# Substitutions in a nanobody designed against a viral terminase

Target, a terminase sequence from a viral metagenome: MQKIEERFLTLLRSNRLHAFYAAHRILDDIGTSVLYIAARELVSRARYLYITDTLEKAECANQMASQIVAVLDSRNQDVSELNADITKNLQMF

Starting nanobody (VHH): QVQLQESGGGLEQPGGSLRLSCATSGVTSDLNALGWYRQAPGKQRELVATFLGDWVIVYADFVEGRFTISRDNAKNTVYLQMNGLRPEDTAVYYCHAVRIDKVTRERTDYWGQGTQVTVSS

Co-folded model of the target and the binder:
Amino acid sequence: MQKIEERFLTLLRSNRLHAFYAAHRILDDIGTSVLYIAARELVSRARYLYITDTLEKAECANQMASQIVAVLDSRNQDVSELNADITKNLQMF
Amino acid sequence: QVQLQESGGGLEQPGGSLRLSCATSGVTSDLNALGWYRQAPGKQRELVATFLGDWVIVYADFVEGRFTISRDNAKNTVYLQMNGLRPEDTAVYYCHAVRIDKVTRERTDYWGQGTQVTVSS
């Protein structure tokens, strides 16, 4: 895994708004497979935060997943399953 | 109103198995979450496993594939199958449900009375 991708994942794991902004700025430099895994993790984390923490944090994680999906979609990746899960999360929220 | 009643706890040896049951009653059709928490002595209550809505399942990391949550909608019952039990799984296990009002966004948590699970050699 490249160092920029390790930094990206570290930013996402902090679950802080300013770190998400930093991660957003480097999305174009991140590999497609890493982006997909990150989006999948954020969808799951949003569900975890929804039950164990606050709705605001859950929505924030889900929103970051949506931003990653937009990049994946621009790369012609199949995002239908991710989008369905993001939508399911929004319907729960 | 939602009422939750657990059963199936008990004493087991390490590596053993237990199946917990939670009977649900009242208005249960639109619960945002239904599942299990646990609380060990001196520790905070922690998520074990839960359904979110009808089919989404969340497990805590410590479960490591050892526990399986399931439900029988005809019986209004949610289950926790616990395999590979360890001494650190010793806790009171609580059935838990959440309702969030779609308009007001008010969260209501419902808790059962708890069932003791003890794992000792």

The modelled site on the target comprised Arg47 through Glu56, Glu59, and a C-terminal patch including Lys88, Met92 and Phe93. It was helical apart from the loop residues Asp53, Thr54 and Phe93. All structures and binding outcomes described here were computed, not measured.

Each round was compared with the parent sequence, meaning the best design up to that point. Numbering is sequential along each chain and follows no antibody scheme.

## The three CDR loops

In round 1, Arg105 to Ile in the binder's CDR3 was predicted to weaken binding. The substitution exchanged a long, positive side chain for a branched hydrocarbon. Neither version could be placed reliably on the target, so no contact could explain the loss.

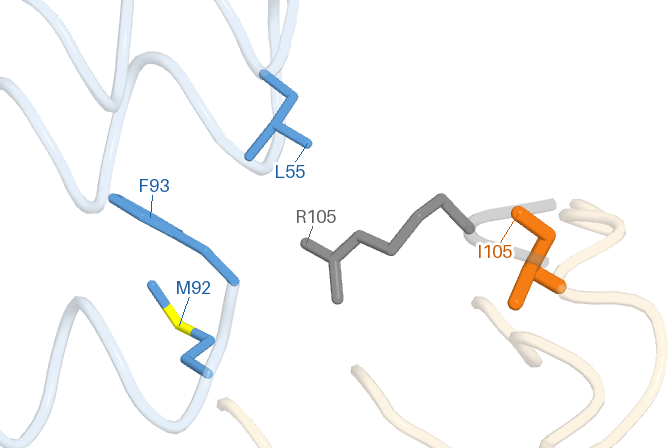
Arg105 to Ile with target Leu55, Met92 and Phe93, showing the old side chain in gray, the new one in orange and target residues in blue. Here and below, any dashes link polar atoms that lie close in one sampled model; the text follows the consensus of the predictions, so the two can differ.

With Leu52 to Ile in CDR2 and Lys102 to Pro in CDR3, the round 2 binder was expected to grip the target about as tightly as the parent sequence. One substitution moved a methyl branch, while the other removed a charge and restricted the backbone. The binding mode remained uncertain, and neither was kept.

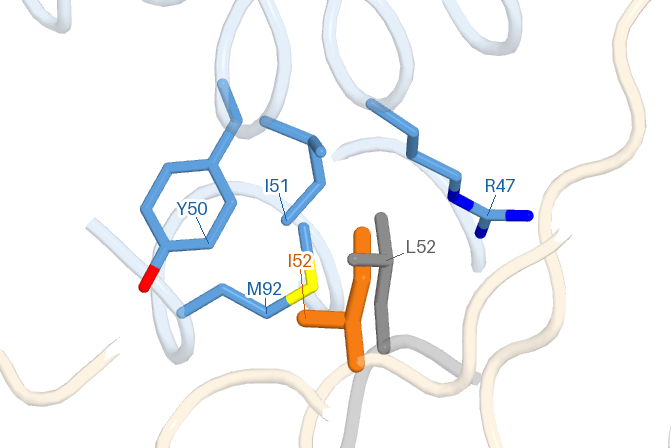
Leu52 to Ile with target Arg47, Tyr50, Ile51 and Met92.

Following Asn32 to Phe and Ala33 to Thr in round 3, predicted binding was reduced. Both added bulk to CDR1, but without a dependable model of the complex, the cause was unclear.

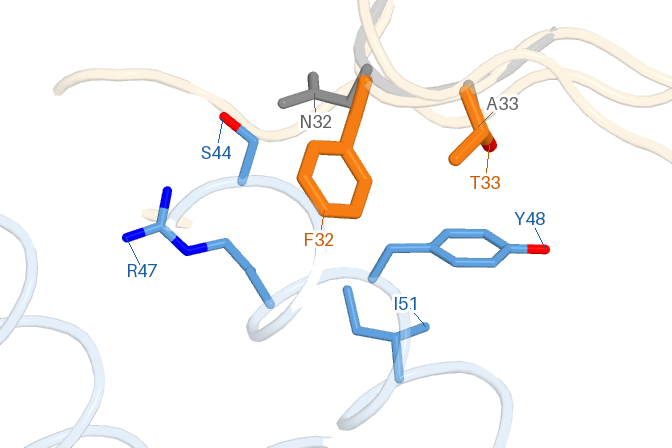
Asn32 to Phe and Ala33 to Thr with target Ser44, Arg47, Tyr48 and Ile51, the old binder superposed on the new pose.

Versus the parent sequence, Val58 to Glu in round 4 was computed to bind worse. A charge may have been unwelcome at this hydrophobic CDR2 position, although the binder's placement was too uncertain to tell.

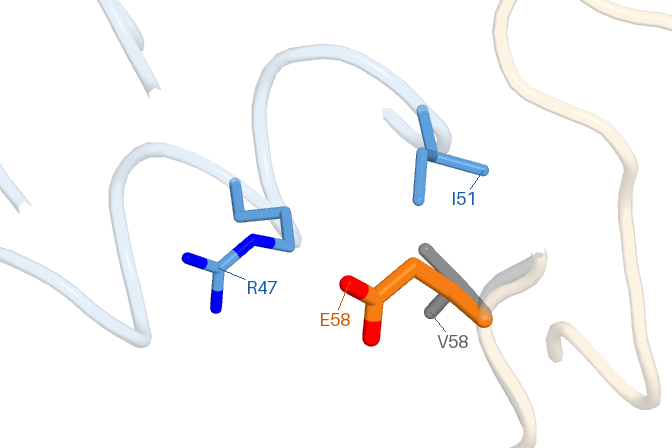
Val58 to Glu with target Arg47 and Ile51, the old binder superposed on the new pose.

Once Val58 to Thr and Ile100 to Phe were introduced in round 5, the modelled interaction weakened. The hydroxyl in CDR2 and the ring in CDR3 arrived together, again without a trustworthy structure, so their effects could not be separated. The starting design remained the parent sequence.

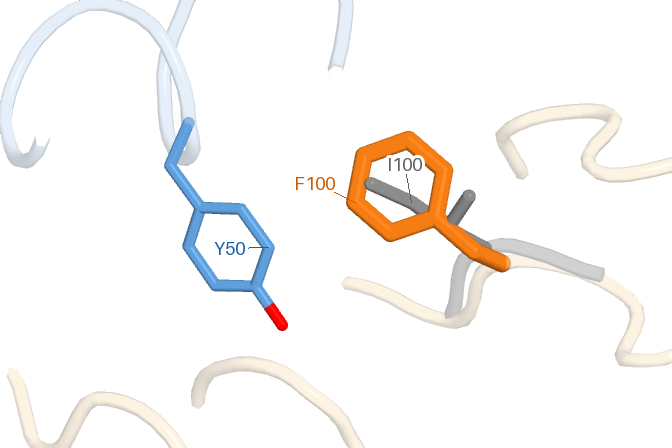
Ile100 to Phe with target Tyr50, the old binder superposed on the new pose.

## CDR2 and the target's C-terminal patch

In round 6, Gly53 to Arg was predicted to strengthen binding. The binder now took up a well-defined position, with Arg53 lying against target Met92. The long side chain may have supplied contact surface that glycine lacked, or replacing glycine may have steadied CDR2. The substitution was carried forward.

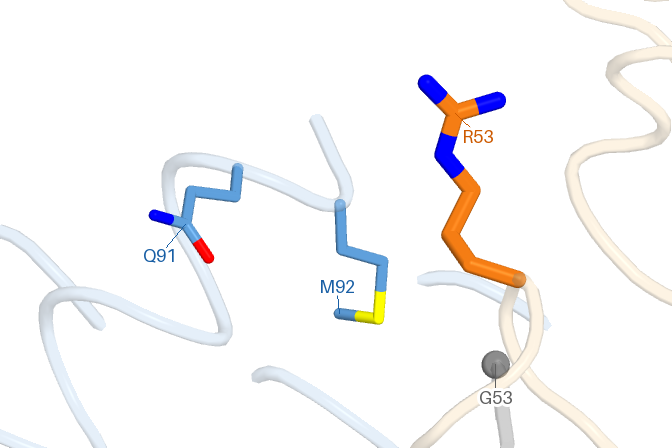
Gly53 to Arg with target Gln91 and Met92.

With Leu52 to Ile and Trp55 to Glu, the round 7 binder was expected to hold the target more tightly than the parent sequence. Ile52 touched the same target residues as the leucine had: Arg47, Tyr50, Ile51 and Met92. Trp55 had rested against target Lys88, Gln91 and Met92, whereas Glu55 formed a salt bridge with Lys88. That charge pairing plausibly helped, but its effect was not isolated. Both substitutions were kept.

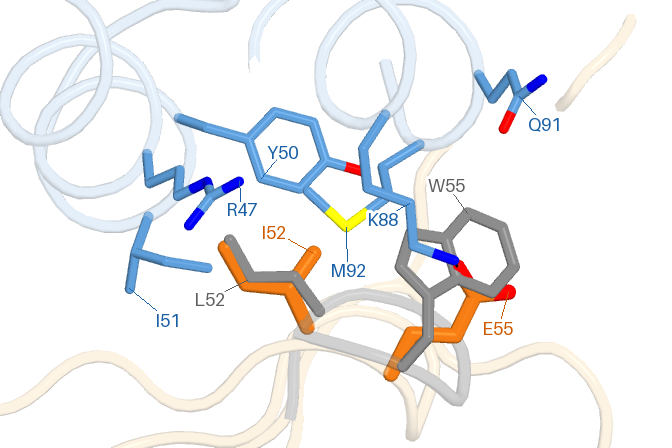
Leu52 to Ile and Trp55 to Glu with target Arg47, Tyr50, Ile51, Lys88, Gln91 and Met92.

Following Ala33 to Val and Glu55 to Arg in round 8, computed binding was enhanced. In CDR1, Ala33 had only grazed target Ile51, while the larger valine met both Tyr50 and Ile51. Arg55 traded the salt bridge for a hydrogen bond to target Gln91 and contact with Met92. Elsewhere, binder Val58 reached target Ile51, and framework Leu47 lost contact with target Thr52. Fuller hydrophobic packing may have outweighed the lost charge pair, though either substitution could have been responsible. Both entered the parent sequence.

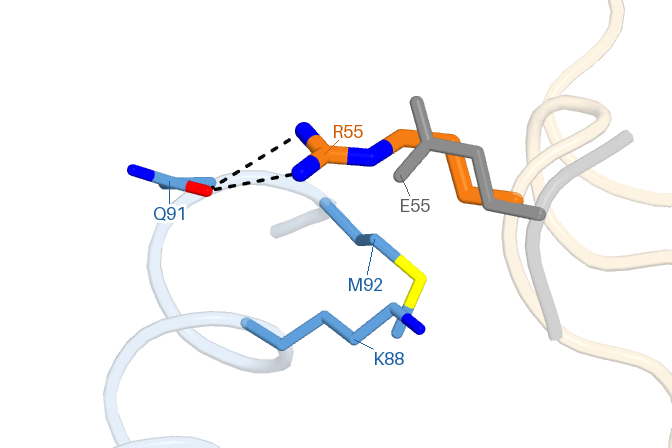
Glu55 to Arg with target Lys88, Gln91 and Met92.

## The surface around target Tyr50 and Ile51, and its flanks

Versus the parent sequence, the round 9 variant with Val33 to Ile and Arg105 to Lys was predicted to bind worse. Ile33 found no partners beyond target Tyr50 and Ile51. Lys105 stayed against target Leu55 but lost the salt bridge to Glu59, and binder Arg55 lost its hydrogen bond to target Gln91. Lysine preserved the charge but perhaps lacked arginine's reach and geometry. The pair was discarded.

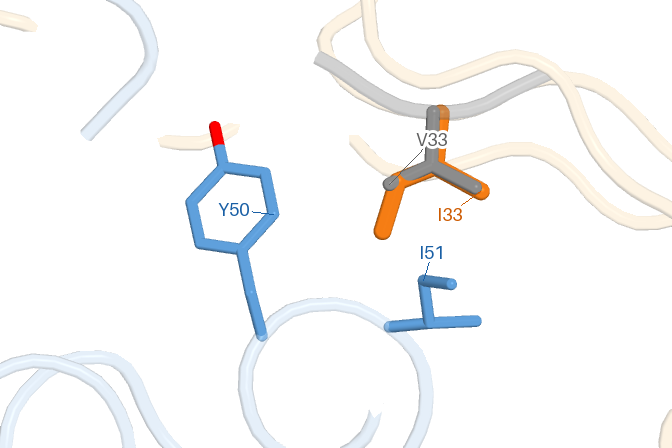
Val33 to Ile with target Tyr50 and Ile51.

Once Ile52 to Glu and Arg107 to Lys were introduced in round 10, the modelled interaction weakened sharply, and the binder could no longer be positioned reliably. Ile52 had sat among target Arg47, Tyr50, Ile51 and Met92, a largely hydrophobic setting where a carboxylate would probably be costly to bury. Arg107 in CDR3 had hydrogen-bonded to the backbone of target Tyr50, Ile51 and Asp53, an arrangement that lysine's single amino group would struggle to reproduce. Either loss might have sufficed, and neither substitution was kept.

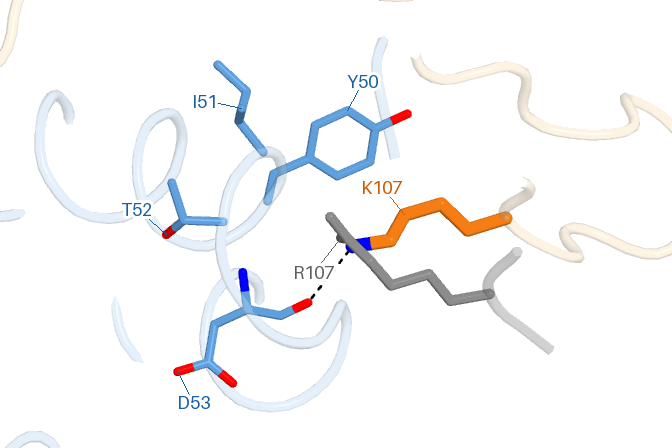
Arg107 to Lys with target Tyr50, Ile51, Thr52 and Asp53.

In round 11, Arg55 to Glu with Ile100 to Phe was predicted to strengthen binding. Glu55 gave up the hydrogen bond to target Gln91, restored the Lys88 salt bridge and still touched Met92. Phe100 brought an aromatic ring to the isoleucine's former partners, target Tyr50 and Leu55, while binder Arg107 gained contact with target Thr52. Charge pairing, broader packing or both may have contributed, and both substitutions were retained.

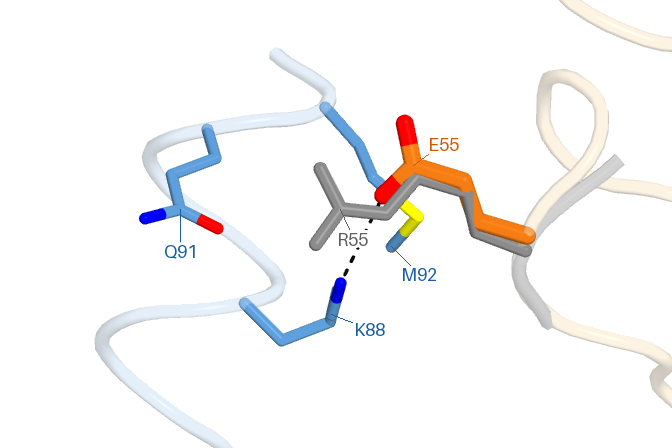
Arg55 to Glu with target Lys88, Gln91 and Met92.

With Ile52 to Lys and Val56 to Ser, the round 12 binder was expected to grip far more loosely than the parent sequence, and its placement became uncertain. Val56 in CDR2 had lain against target Arg47, Lys88 and Met92, overlapping the patch covered by Ile52. The pair probably stripped away hydrophobic packing while bringing a positive charge near target Arg47. It was not kept.

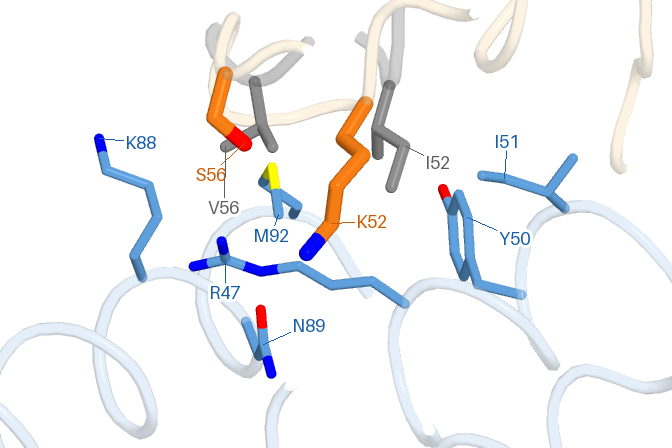
Ile52 to Lys and Val56 to Ser with target Arg47, Tyr50, Ile51, Lys88 and Met92, the variant superposed on the earlier design's pose.

Following Val33 to Ile and Arg105 to Phe in round 13, predicted binding was reduced, and the parent sequence stood. Ile33 again matched valine's contacts. Phe105 touched target Leu55 but could not form the salt bridges that arginine now made with Glu56 and Glu59, and binder Glu55 lost contact with target Met92. The missing charge pairs were a likely cause, although Ile33, shared with round 9, could also have carried a cost.

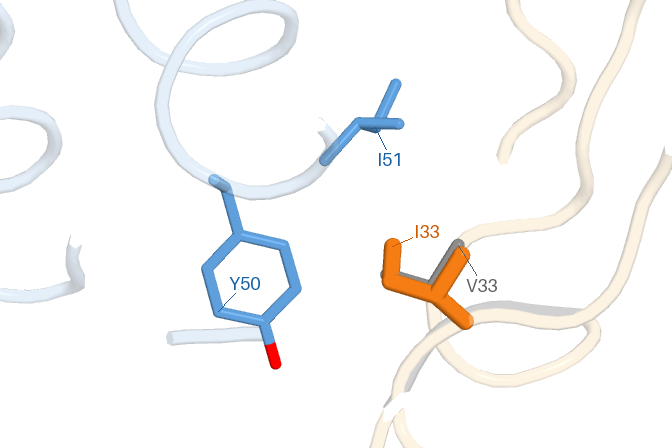
Val33 to Ile beside target Tyr50 and Ile51.

Versus the parent sequence, the round 14 variant with Phe100 to Ile and Asp101 to Pro was computed to bind about equally well. Ile100 still met target Tyr50 and Leu55, and neither residue at position 101 made a lasting contact. Binder Arg107 lost its packing against target Thr52 and Asp53. The ring at position 100 thus appeared dispensable, unless the proline compensated for it. The variant was not adopted.

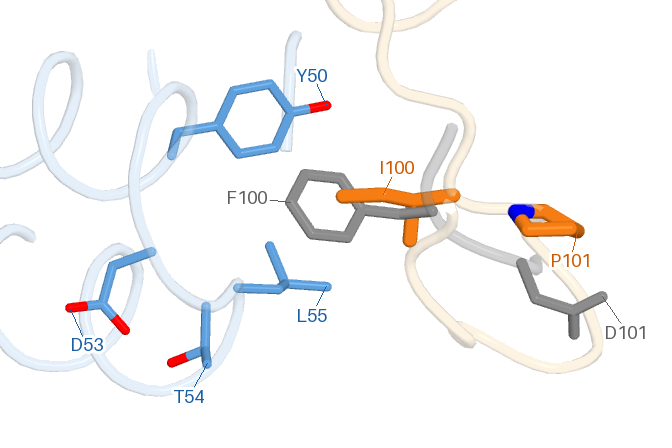
Phe100 to Ile and Asp101 to Pro with target Tyr50, Asp53, Thr54 and Leu55.

Once Ile52 to Thr was introduced alone in round 15, the modelled interaction weakened. Threonine kept contact with target Tyr50, Ile51 and Met92 but no longer reached Arg47, and binder Glu55 and Val56 both lost touch with Met92. Threonine is branched like isoleucine but smaller and polar, which suggested that hydrophobic bulk here also helped seat the rest of CDR2. Isoleucine was retained.

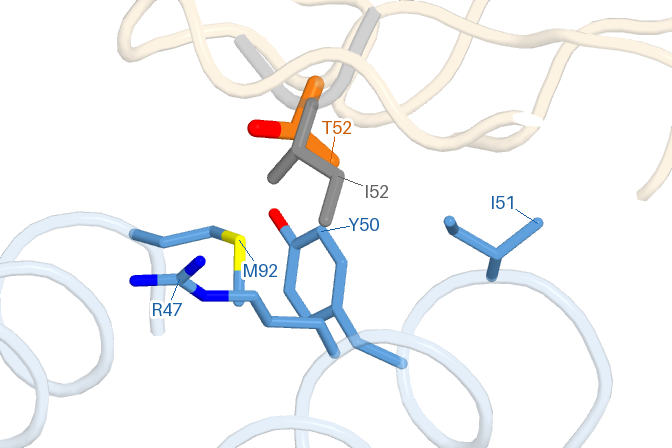
Ile52 to Thr with target Arg47, Tyr50, Ile51 and Met92.

In round 16, Arg53 to Phe with Glu55 to Met was predicted to leave binding essentially unchanged. Phe53 stayed against target Met92 but lost arginine's hydrogen bond to its backbone. Met55 replaced the salt bridge to target Lys88 with a backbone hydrogen bond and touched Gln91 and Met92, while binder Val56 lost its Met92 contact. Gains and losses may have cancelled, and the pair was not carried forward.

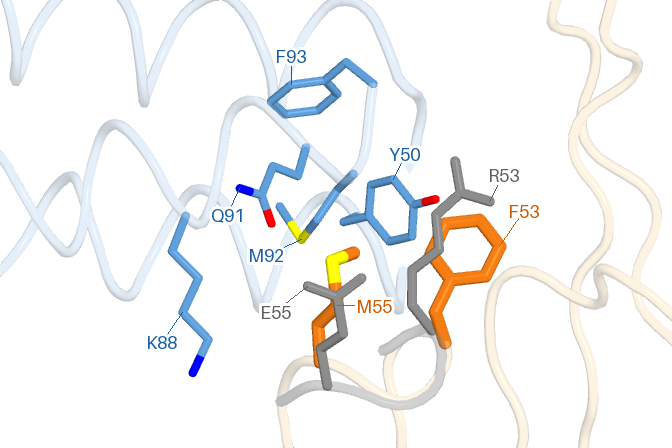
Arg53 to Phe and Glu55 to Met with target Tyr50, Lys88, Gln91, Met92 and Phe93.

## The whole interface

The best design emerged from round 11 and differed from the start by Ala33 to Val, Leu52 to Ile, Gly53 to Arg, Trp55 to Glu and Ile100 to Phe. It was predicted to bind far better than the starting nanobody, with moderate confidence in the modelled interface.

Final nanobody: QVQLQESGGGLEQPGGSLRLSCATSGVTSDLNVLGWYRQAPGKQRELVATFIRDEVIVYADFVEGRFTISRDNAKNTVYLQMNGLRPEDTAVYYCHAVRFDKVTRERTDYWGQGTQVTVSS

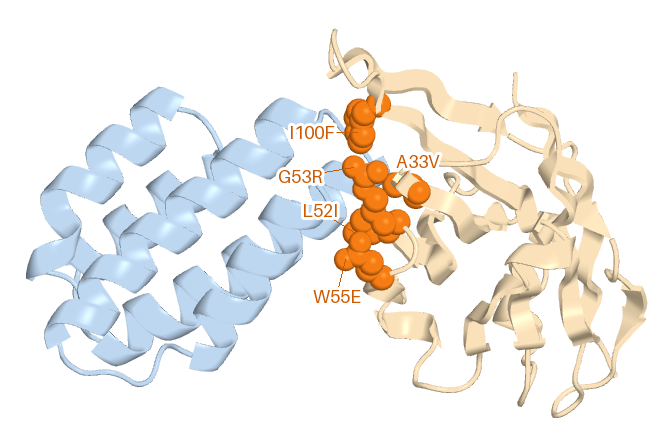
The final complex, with the target in pale blue, the binder in pale orange and side chains that differ from the start as orange spheres.

The predictions favored a hydrophobic center around target Tyr50 and Ile51, built from binder Val33, Ile52, Val58 and Phe100, for which isoleucine might also serve. Binder Asn32 added a hydrogen bond to target Tyr50, while binder Leu47 and Thr50 flanked target Ile51. Toward target Lys88 and Met92, the favored designs kept Val56 and had a large side chain in place of glycine at position 53. Position 55 was more permissive, with glutamate offering a salt bridge. In CDR3, the predictions favored arginine at 105, facing target Glu56 and Glu59, and at 107, facing the target backbone.

They disfavored polar or charged residues at positions 52 and 58, and isoleucine at 105. On the less certain evidence of paired substitutions, they also argued against phenylalanine at 32 or 105, threonine or isoleucine at 33, serine at 56, and treating lysine as a stand-in for either of those CDR3 arginines.